The target is an HTH asnC-type domain-containing protein.

Target sequence: MQLDRFDKQILEILTHEDLNLNELSERINLSVSSVHRRIKLLIEANVMTSLKREINYAKLGFKLHILLQVSLSKHDSETFDVFLAEIESIAEVINAYLVTGQSADFIVELVAKDMENYSEILLRRIAKIDNVTALHSSFVIKKYDVFNCHSMLSHI

Starting minibinder sequence: GPLRITSTEYDFKGNTSTVSYEVKGEDDEDTYFKYFKQGYLAFRRDARRNKRNGEYDDLSDEDKQALEDFLEVMDEYVEKMEKKIAKKRQ

Structure prediction before any mutation:
């Protein structure tokens, strides 16, 4: 899909701000119908994949943020599906990534209220999944929001 | 089959602590805590030394606070688990 400058402006704004169609129309200087059509096309093209709000879990009492590396003994689709089904059932998991490399097959991103919450998930849920052979917890000290949507979009 | 559990802590100055252990049959929170504590206390000791030596003085206030928040969460866990273990033994 080829993006014009208005498509790029819409993406840049919606990455940082929660504007309705009227507010976007005024900011970009396009009709409401034109903005609406462009957003619909961006979603249909899967360029804009979600309108979900980012939640500050720390303000809700989730004091821990963890990147968990998971290694599996088998690397077939059935084994991955079993693992993903259990991961999808854990409320504290916010993302999961299938990765390449020698040390892990998945990176699972979790939030937790405290270490008792996390250790229970780790030991009673994740460690019990068939074919899990290694679990490596990395505790996030700080998350940096370094994404510059404007800079990235200027390269396309 | 065998399972290995690992934890790693990291500060802004290359202080890292990695502790791992192999699960031998059933594992529980007490075993996890034993190994986690070993690694964390080594990390904390080195972080306290770095603070005393001024190694963190060039960090932003936000980065200093992030490290302090992490240490607080982990200190609370250590204290809580040590009370649990002391109660079992008393």
């Amino acid at each position: 899909m080829q993006l014009d400058r208005f498509d790029k402006q819409i993406l840049e704004i919606l990455t940082h701000e929660d504007l309705n169609l009227n507010e976007l129309s005024e900011r970009i200087n396009l009709s409401v119908s034109s903005v609406h059509r462009r957003i619909k096309l961006l979603i249909e093209a899967n360029v804009m994949t979600s309108l979900k709000r980012e939640i500050n879990y720390a303000k809700l009492g989730f004091k821990l943020h963890i990147l968990l590396q998971v290694s599996l003994s088998k690397h077939d689709s059935e084994t991955f599906d079993v693992f993903l089904a259990e991961i999808e059932s854990i409320a504290e998991v916010i993302n999961a990534y299938l990765v390449t490399g020698q040390s892990a097959d998945f990176i699972v991103e979790l939030v937790a209220k405290d270490m008792e919450n996390y250790s229970e998930i780790l030991l009673r849920r994740i460690a019990k999944i068939d074919n899990v052979t290694a679990l490596h917890s990395s505790f996030v000290i700080k998350k940096y929001d370094v994404f510059n949507c404007h800079s990235m979009l200027s390269h396309i | 089959g065998p399972l290995r559990i690992t934890s790693t802590e990291y500060d802004f100055k290359g202080n890292t602590s990695t502790v791992s252990y192999e699960v031998k049959g059933e594992d529980d929170e007490d075993t996890y805590f034993k190994y986690f504590k070993q690694g964390y206390l080594a990390f904390r000791r080195d972080a306290r030394r770095n603070k005393r030596n001024g190694e963190y003085d060039d960090l932003s206030d936000e980065d200093k606070q992030a490290l302090e928040d992490f240490l607080e969460v982990m200190d609370e866990y250590v204290e809580k688990m040590e009370k649990k273990i002391a109660k079992k033994r008393q």

Every structure and outcome here comes from a computational prediction of the interface, with nothing measured in a laboratory.

## Mutant 1: Y21H

The edit Y21H, in the binder's second strand, is predicted to be harmless. The tyrosine only grazes target L123, and histidine makes no lasting contact, so there appears to be little to lose. The starting design remains the best design so far.

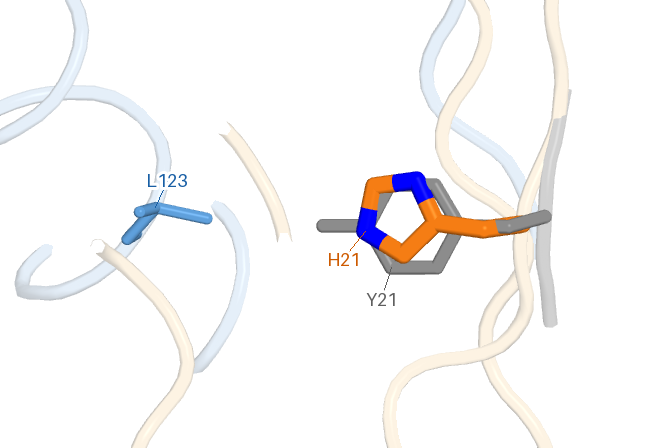
Binder edit Y21H beside target L123, with the old side chain gray, the new one orange and the target blue. Only one of the repeated predictions is pictured each time, with dashes for its possible hydrogen bonds; the text counts only contacts that most of the models share.

## Mutant 2: Y32H

With Y32H in the binder's first helix, the modelled interaction gets weaker. Tyrosine lies against target M115, S119, L122 and L123, whereas histidine keeps only L123, and binder F36 also loses target F139. The smaller, more polar ring probably covers this largely hydrophobic surface less well. The edit is dropped.

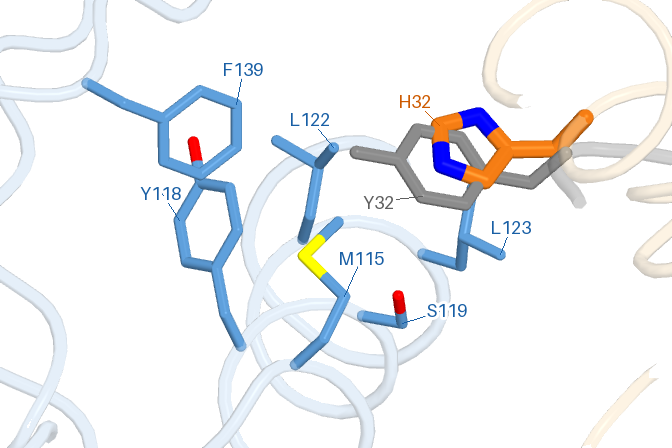
Binder edit Y32H with target M115, Y118, S119, L122, L123 and F139.

## Mutant 3: S7M and Y32I

Combining S7M in the first strand with Y32I is predicted to impair binding, and neither is kept. Methionine settles against target F139, and binder K80 gains a salt bridge to target D114. However, isoleucine reaches only target S119 and L123, while binder F36 loses target M115 and F139. Hydrophobicity alone may be insufficient at position 32, though the paired edit leaves the cause uncertain.

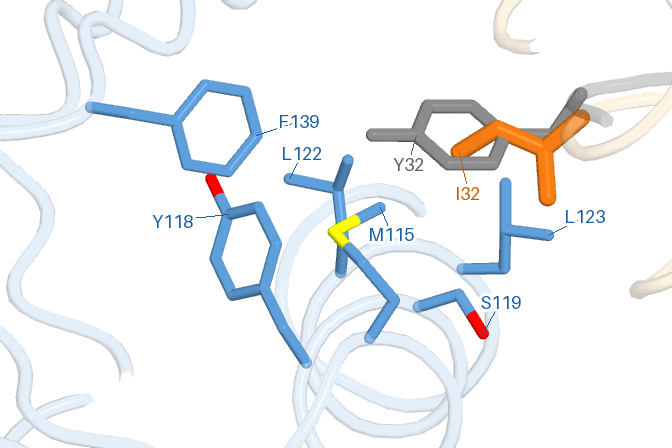
Binder edit Y32I with target M115, Y118, S119, L122, L123 and F139.

## Mutant 4: L3Y and E29R

The loop edit L3Y and the first-helix edit E29R together leave predicted binding about the same. Arginine removes a negative charge near target E116, forms a salt bridge with target E120 and touches L123. Tyrosine keeps target A127, T133 and L135 but gives up V132 and A134. The effects may cancel, or both may be small. The pair is set aside.

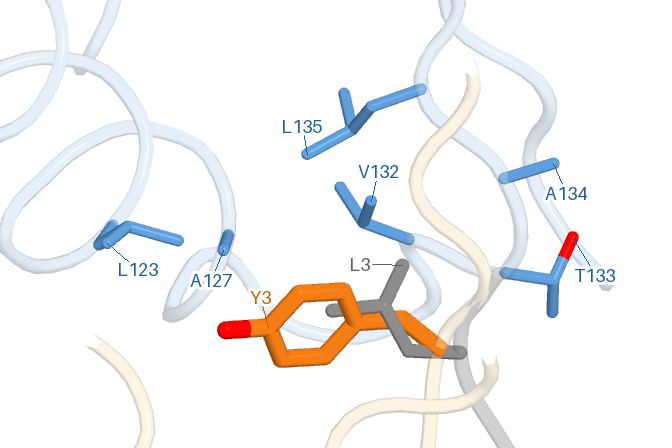
Binder edit L3Y among target L123, A127, V132, T133, A134 and L135.

## Mutant 5: Y32Q and E62V

Y32Q, paired with E62V in the second helix, is predicted to diminish binding greatly, and both are discarded. The binder cannot be placed reliably, so its new contacts are unknown. Since binder E62 only brushes target K142 beforehand, replacing the well-packed tyrosine with polar glutamine is the likelier cause, but this mutant does not isolate it.

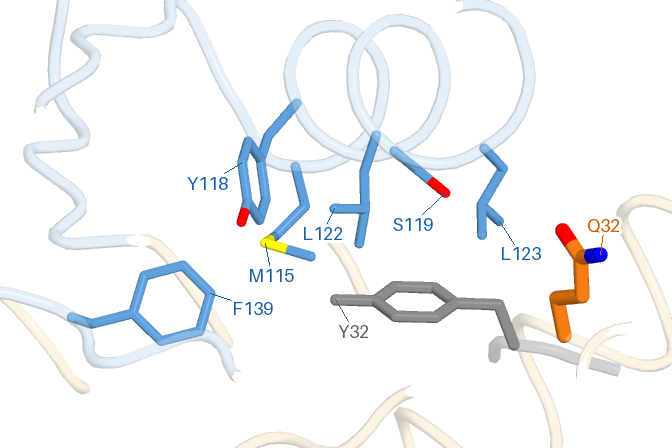
Binder edit Y32Q with target M115, Y118, S119, L122, L123 and F139.

## Mutant 6: I5F and S7N

The first-strand edits I5F and S7N are predicted to be neutral together. Both original residues make only light contact, whereas phenylalanine rests on target L122, L123, A127 and L135, and asparagine on F139. Elsewhere, binder D63 loses its hydrogen bond to target Y144, and binder A66 leaves target K142. These losses may offset the added packing. The starting design stays.

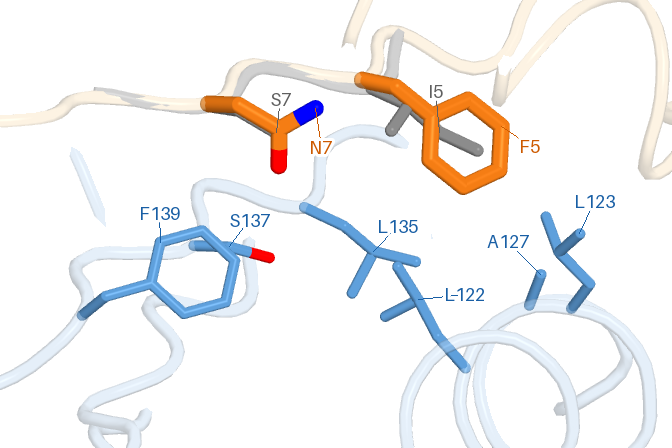
Binder edits I5F and S7N with target L122, L123, A127, L135, S137 and F139.

## Mutant 7: L3V and R4T

With L3V and R4T, where the binder's first strand begins, the modelled interaction hardly changes. The shorter valine retains only target V132 and L135, while threonine picks up A134. Position 4 keeps its backbone hydrogen bonds to target T133 and L135, and this preserved strand pairing plausibly explains the tolerance. Neither edit is retained.

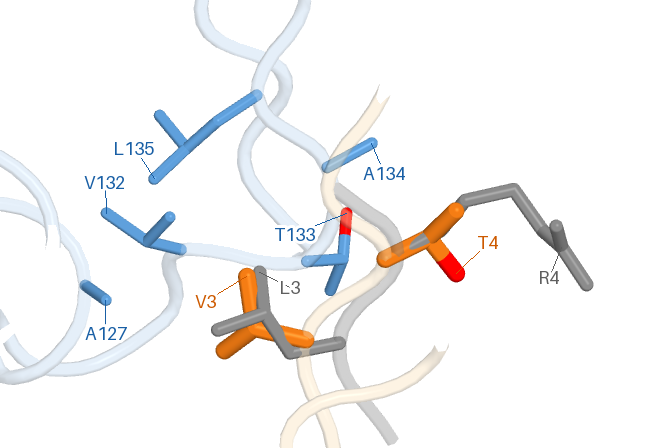
Binder edits L3V and R4T with target A127, V132, T133, A134 and L135.

## Mutant 8: R4Y and K84I

R4Y and the second-helix edit K84I are predicted to be harmless, but are not carried forward. Tyrosine makes the same backbone hydrogen bonds to target T133 and L135, which apparently depend little on the side chain. At binder position 84, neither lysine nor isoleucine engages the target consistently here.

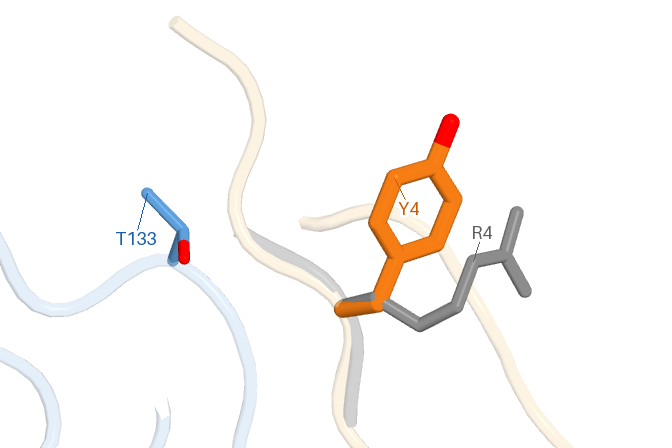
Binder edit R4Y beside target T133.

## Mutant 9: S7N

On its own, S7N is predicted to strengthen binding. Serine skims target H136, S137 and F139, while the larger asparagine lies against the F139 ring, probably filling that space better. The second-helix contacts lost in mutant 6 survive, which may explain the different outcome. This mutant becomes the best design so far.

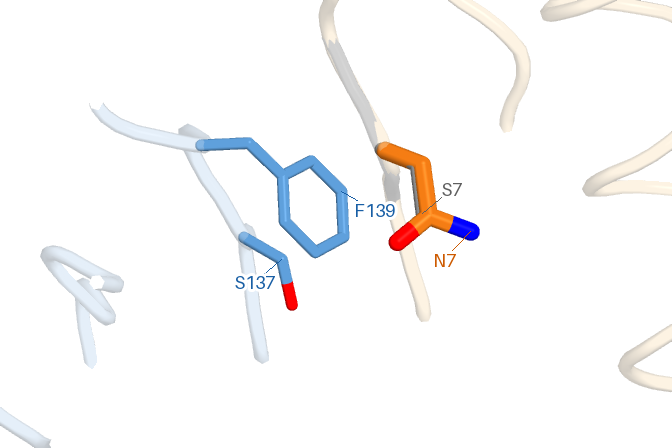
Binder edit S7N beside target S137 and F139.

## Mutant 10: V73D and M74F

Adding V73D and M74F to the second helix makes little difference to predicted binding. Aspartate trades valine's packing against target K63 and L64 for a salt bridge to K63. Phenylalanine keeps methionine's contacts with target M115 and F139 and also reaches L64, perhaps replacing what its neighbour gives up. Neither edit is adopted.

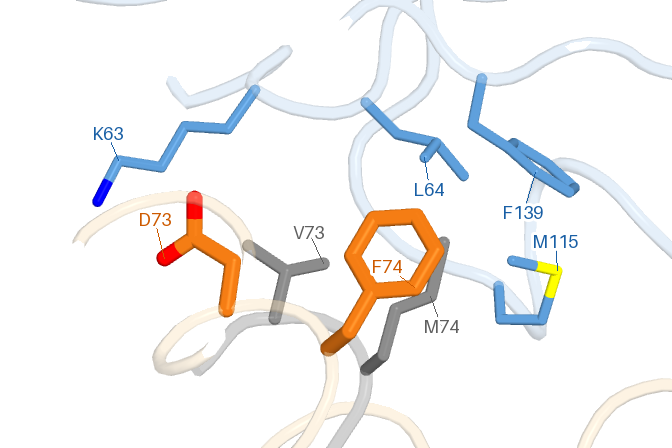
Binder edits M74F and V73D with target K63, L64, M115 and F139.

## Mutant 11: E9F

The first-strand edit E9F is predicted to boost binding. Glutamate scarcely reaches target F139, whereas phenylalanine packs against it. An aromatic ring is probably a better partner for this nonpolar side chain than a carboxylate, which is costly to withdraw from water. E9F joins S7N in the best design so far.

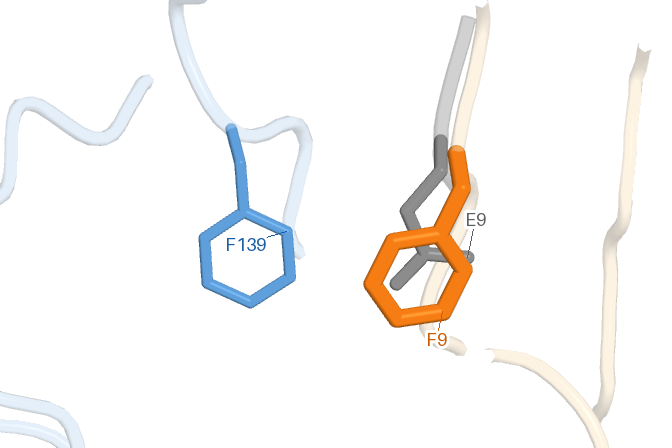
Binder edit E9F beside target F139.

## Mutant 12: N7H and E62D

N7H together with E62D is predicted to be harmful, so both are dropped. Histidine loses asparagine's close fit to target F139. Binder E62 forms a salt bridge with target K142 in the best design so far, and the shorter aspartate seems unable to span that gap. Either loss could be responsible, and a restored hydrogen bond from binder D63 to target Y144 does not appear to compensate.

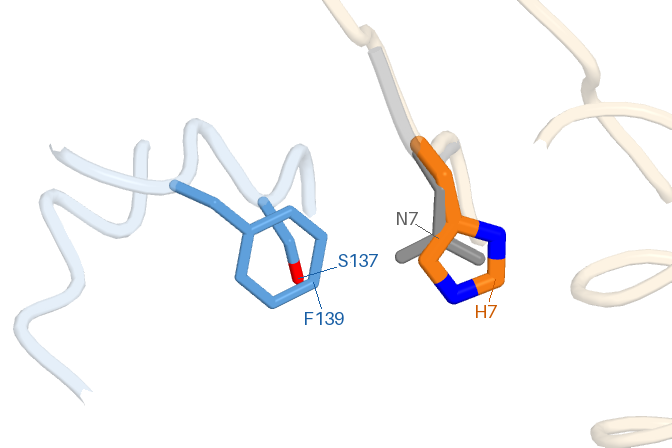
Binder edit N7H beside target S137 and F139.

## Mutant 13: F36I

After F36I in the first helix, predicted binding is essentially unchanged. Isoleucine still contacts target M115 and F139, although binder M74 loses touch with F139. A branched hydrophobic side chain therefore seems an adequate substitute for the ring at this position. The binder keeps F36.

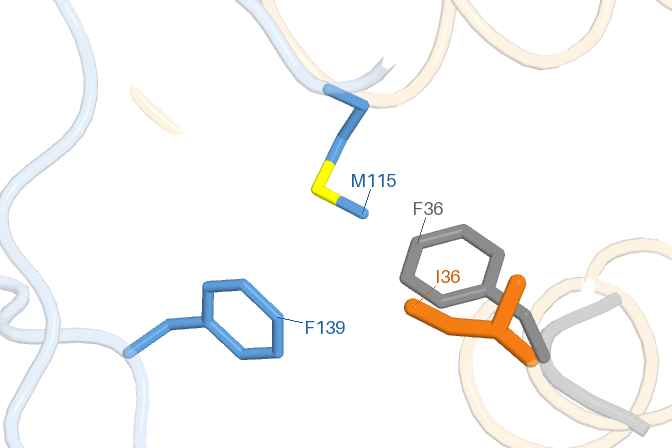
Binder edit F36I with target M115 and F139.

## Mutant 14: Y10K and D27P

With Y10K in the first strand and D27P in the loop before the first helix, the modelled interaction gets stronger. Position 10 only grazes target I141 either way. Aspartate 27 has no stable partner on the target, but proline sits against target L123 and A127. Binder E26 gains a salt bridge to target K128 and binder D63 a hydrogen bond to target Y144, although binder E29 approaches the similarly charged target E116.

Proline's rigid, nonpolar ring may both cover the target helix and position the loop, but its contribution cannot be separated from that of Y10K. Both edits enter the best design so far.

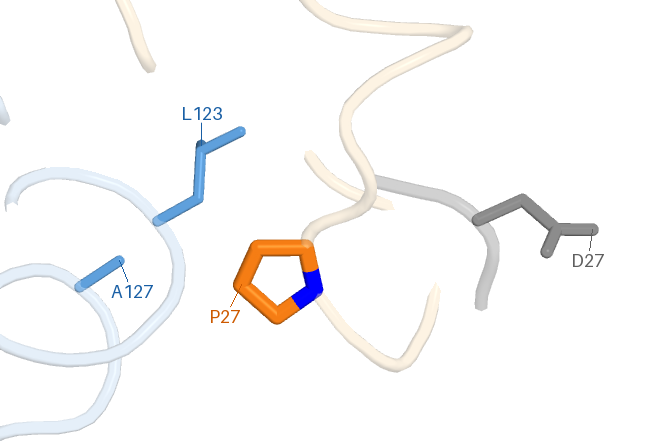
Binder edit D27P beside target L123 and A127, with the old binder laid onto the new pose.

## Mutant 15: P2K and Y32F

The loop edit P2K, combined with Y32F, is predicted to be harmless. Position 2 stays at the fringe, near target T133. Phenylalanine preserves tyrosine's contacts with target M115, S119, L122 and L123. Alongside the histidine, isoleucine and glutamine mutants, this suggests that the large aromatic ring matters and its hydroxyl is dispensable. Neither edit is kept.

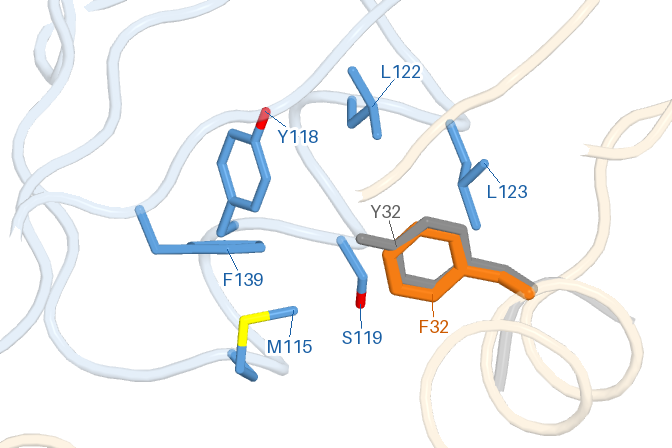
Binder edit Y32F with target M115, Y118, S119, L122, L123 and F139.

## Mutant 16: K80Y

K80Y, in the second helix, is predicted to be neutral. Lysine's salt bridge to target E116 gives way to a hydrogen bond and packing from tyrosine. Binder K84 loses its own salt bridge to E116, while binder E29 no longer sits close to that negative charge. These changes may roughly balance, and K80 stays.

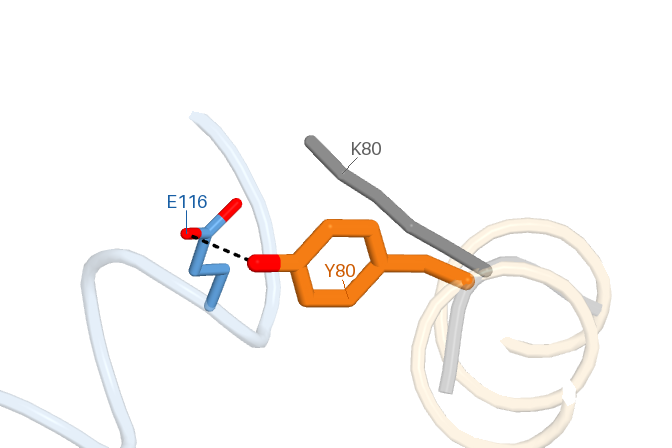
Binder edit K80Y beside target E116.

## What the target wants

The best design overall is mutant 14, carrying S7N, E9F, Y10K and D27P. Its modelled interaction is far stronger than that of the starting design, and its interface is predicted with confidence.

Final sequence: GPLRITNTFKDFKGNTSTVSYEVKGEPDEDTYFKYFKQGYLAFRRDARRNKRNGEYDDLSDEDKQALEDFLEVMDEYVEKMEKKIAKKRQ

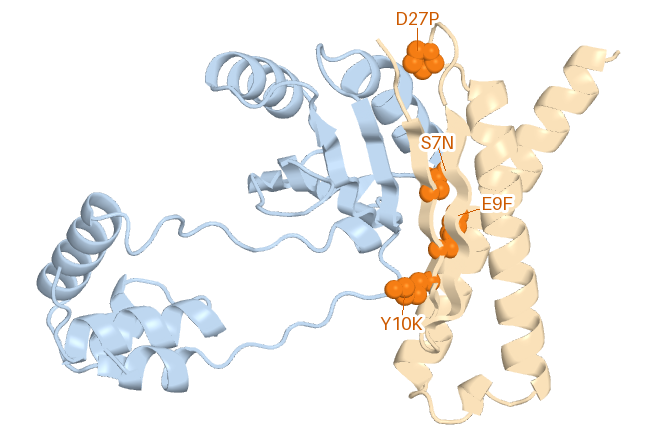
The whole final complex, with the target pale blue, the binder pale orange and side chains that differ from the start as orange spheres.

The predictions favor a binder that pairs a strand with the target and covers the adjoining hydrophobic surface. Binder positions 4, 6 and 8 supply backbone hydrogen bonds to target T133, L135 and S137, with varied side chains tolerated at 4 and hydrophobic ones at neighbouring 3. Target F139 is best served, among the residues tried, by asparagine at binder position 7 and phenylalanine at 9. Nonpolar side chains at binder positions 36, 70 and 74 complete that packing.

Against the target helix bearing M115, L122 and L123, the predictions favor tyrosine or phenylalanine at binder position 32. Proline at 27, tested only with lysine at 10, extends the coverage to target A127. Around this core, acidic binder residues 26, 62 and 63 meet target K128 and K142, and binder lysines 80 and 84 meet target E116, although a new salt bridge does not always improve predicted binding.

The main thing to avoid is a smaller or more polar replacement for the ring at binder position 32. The predictions also disfavor glutamate at 9, and histidine at 7 combined with a shortened acid at 62.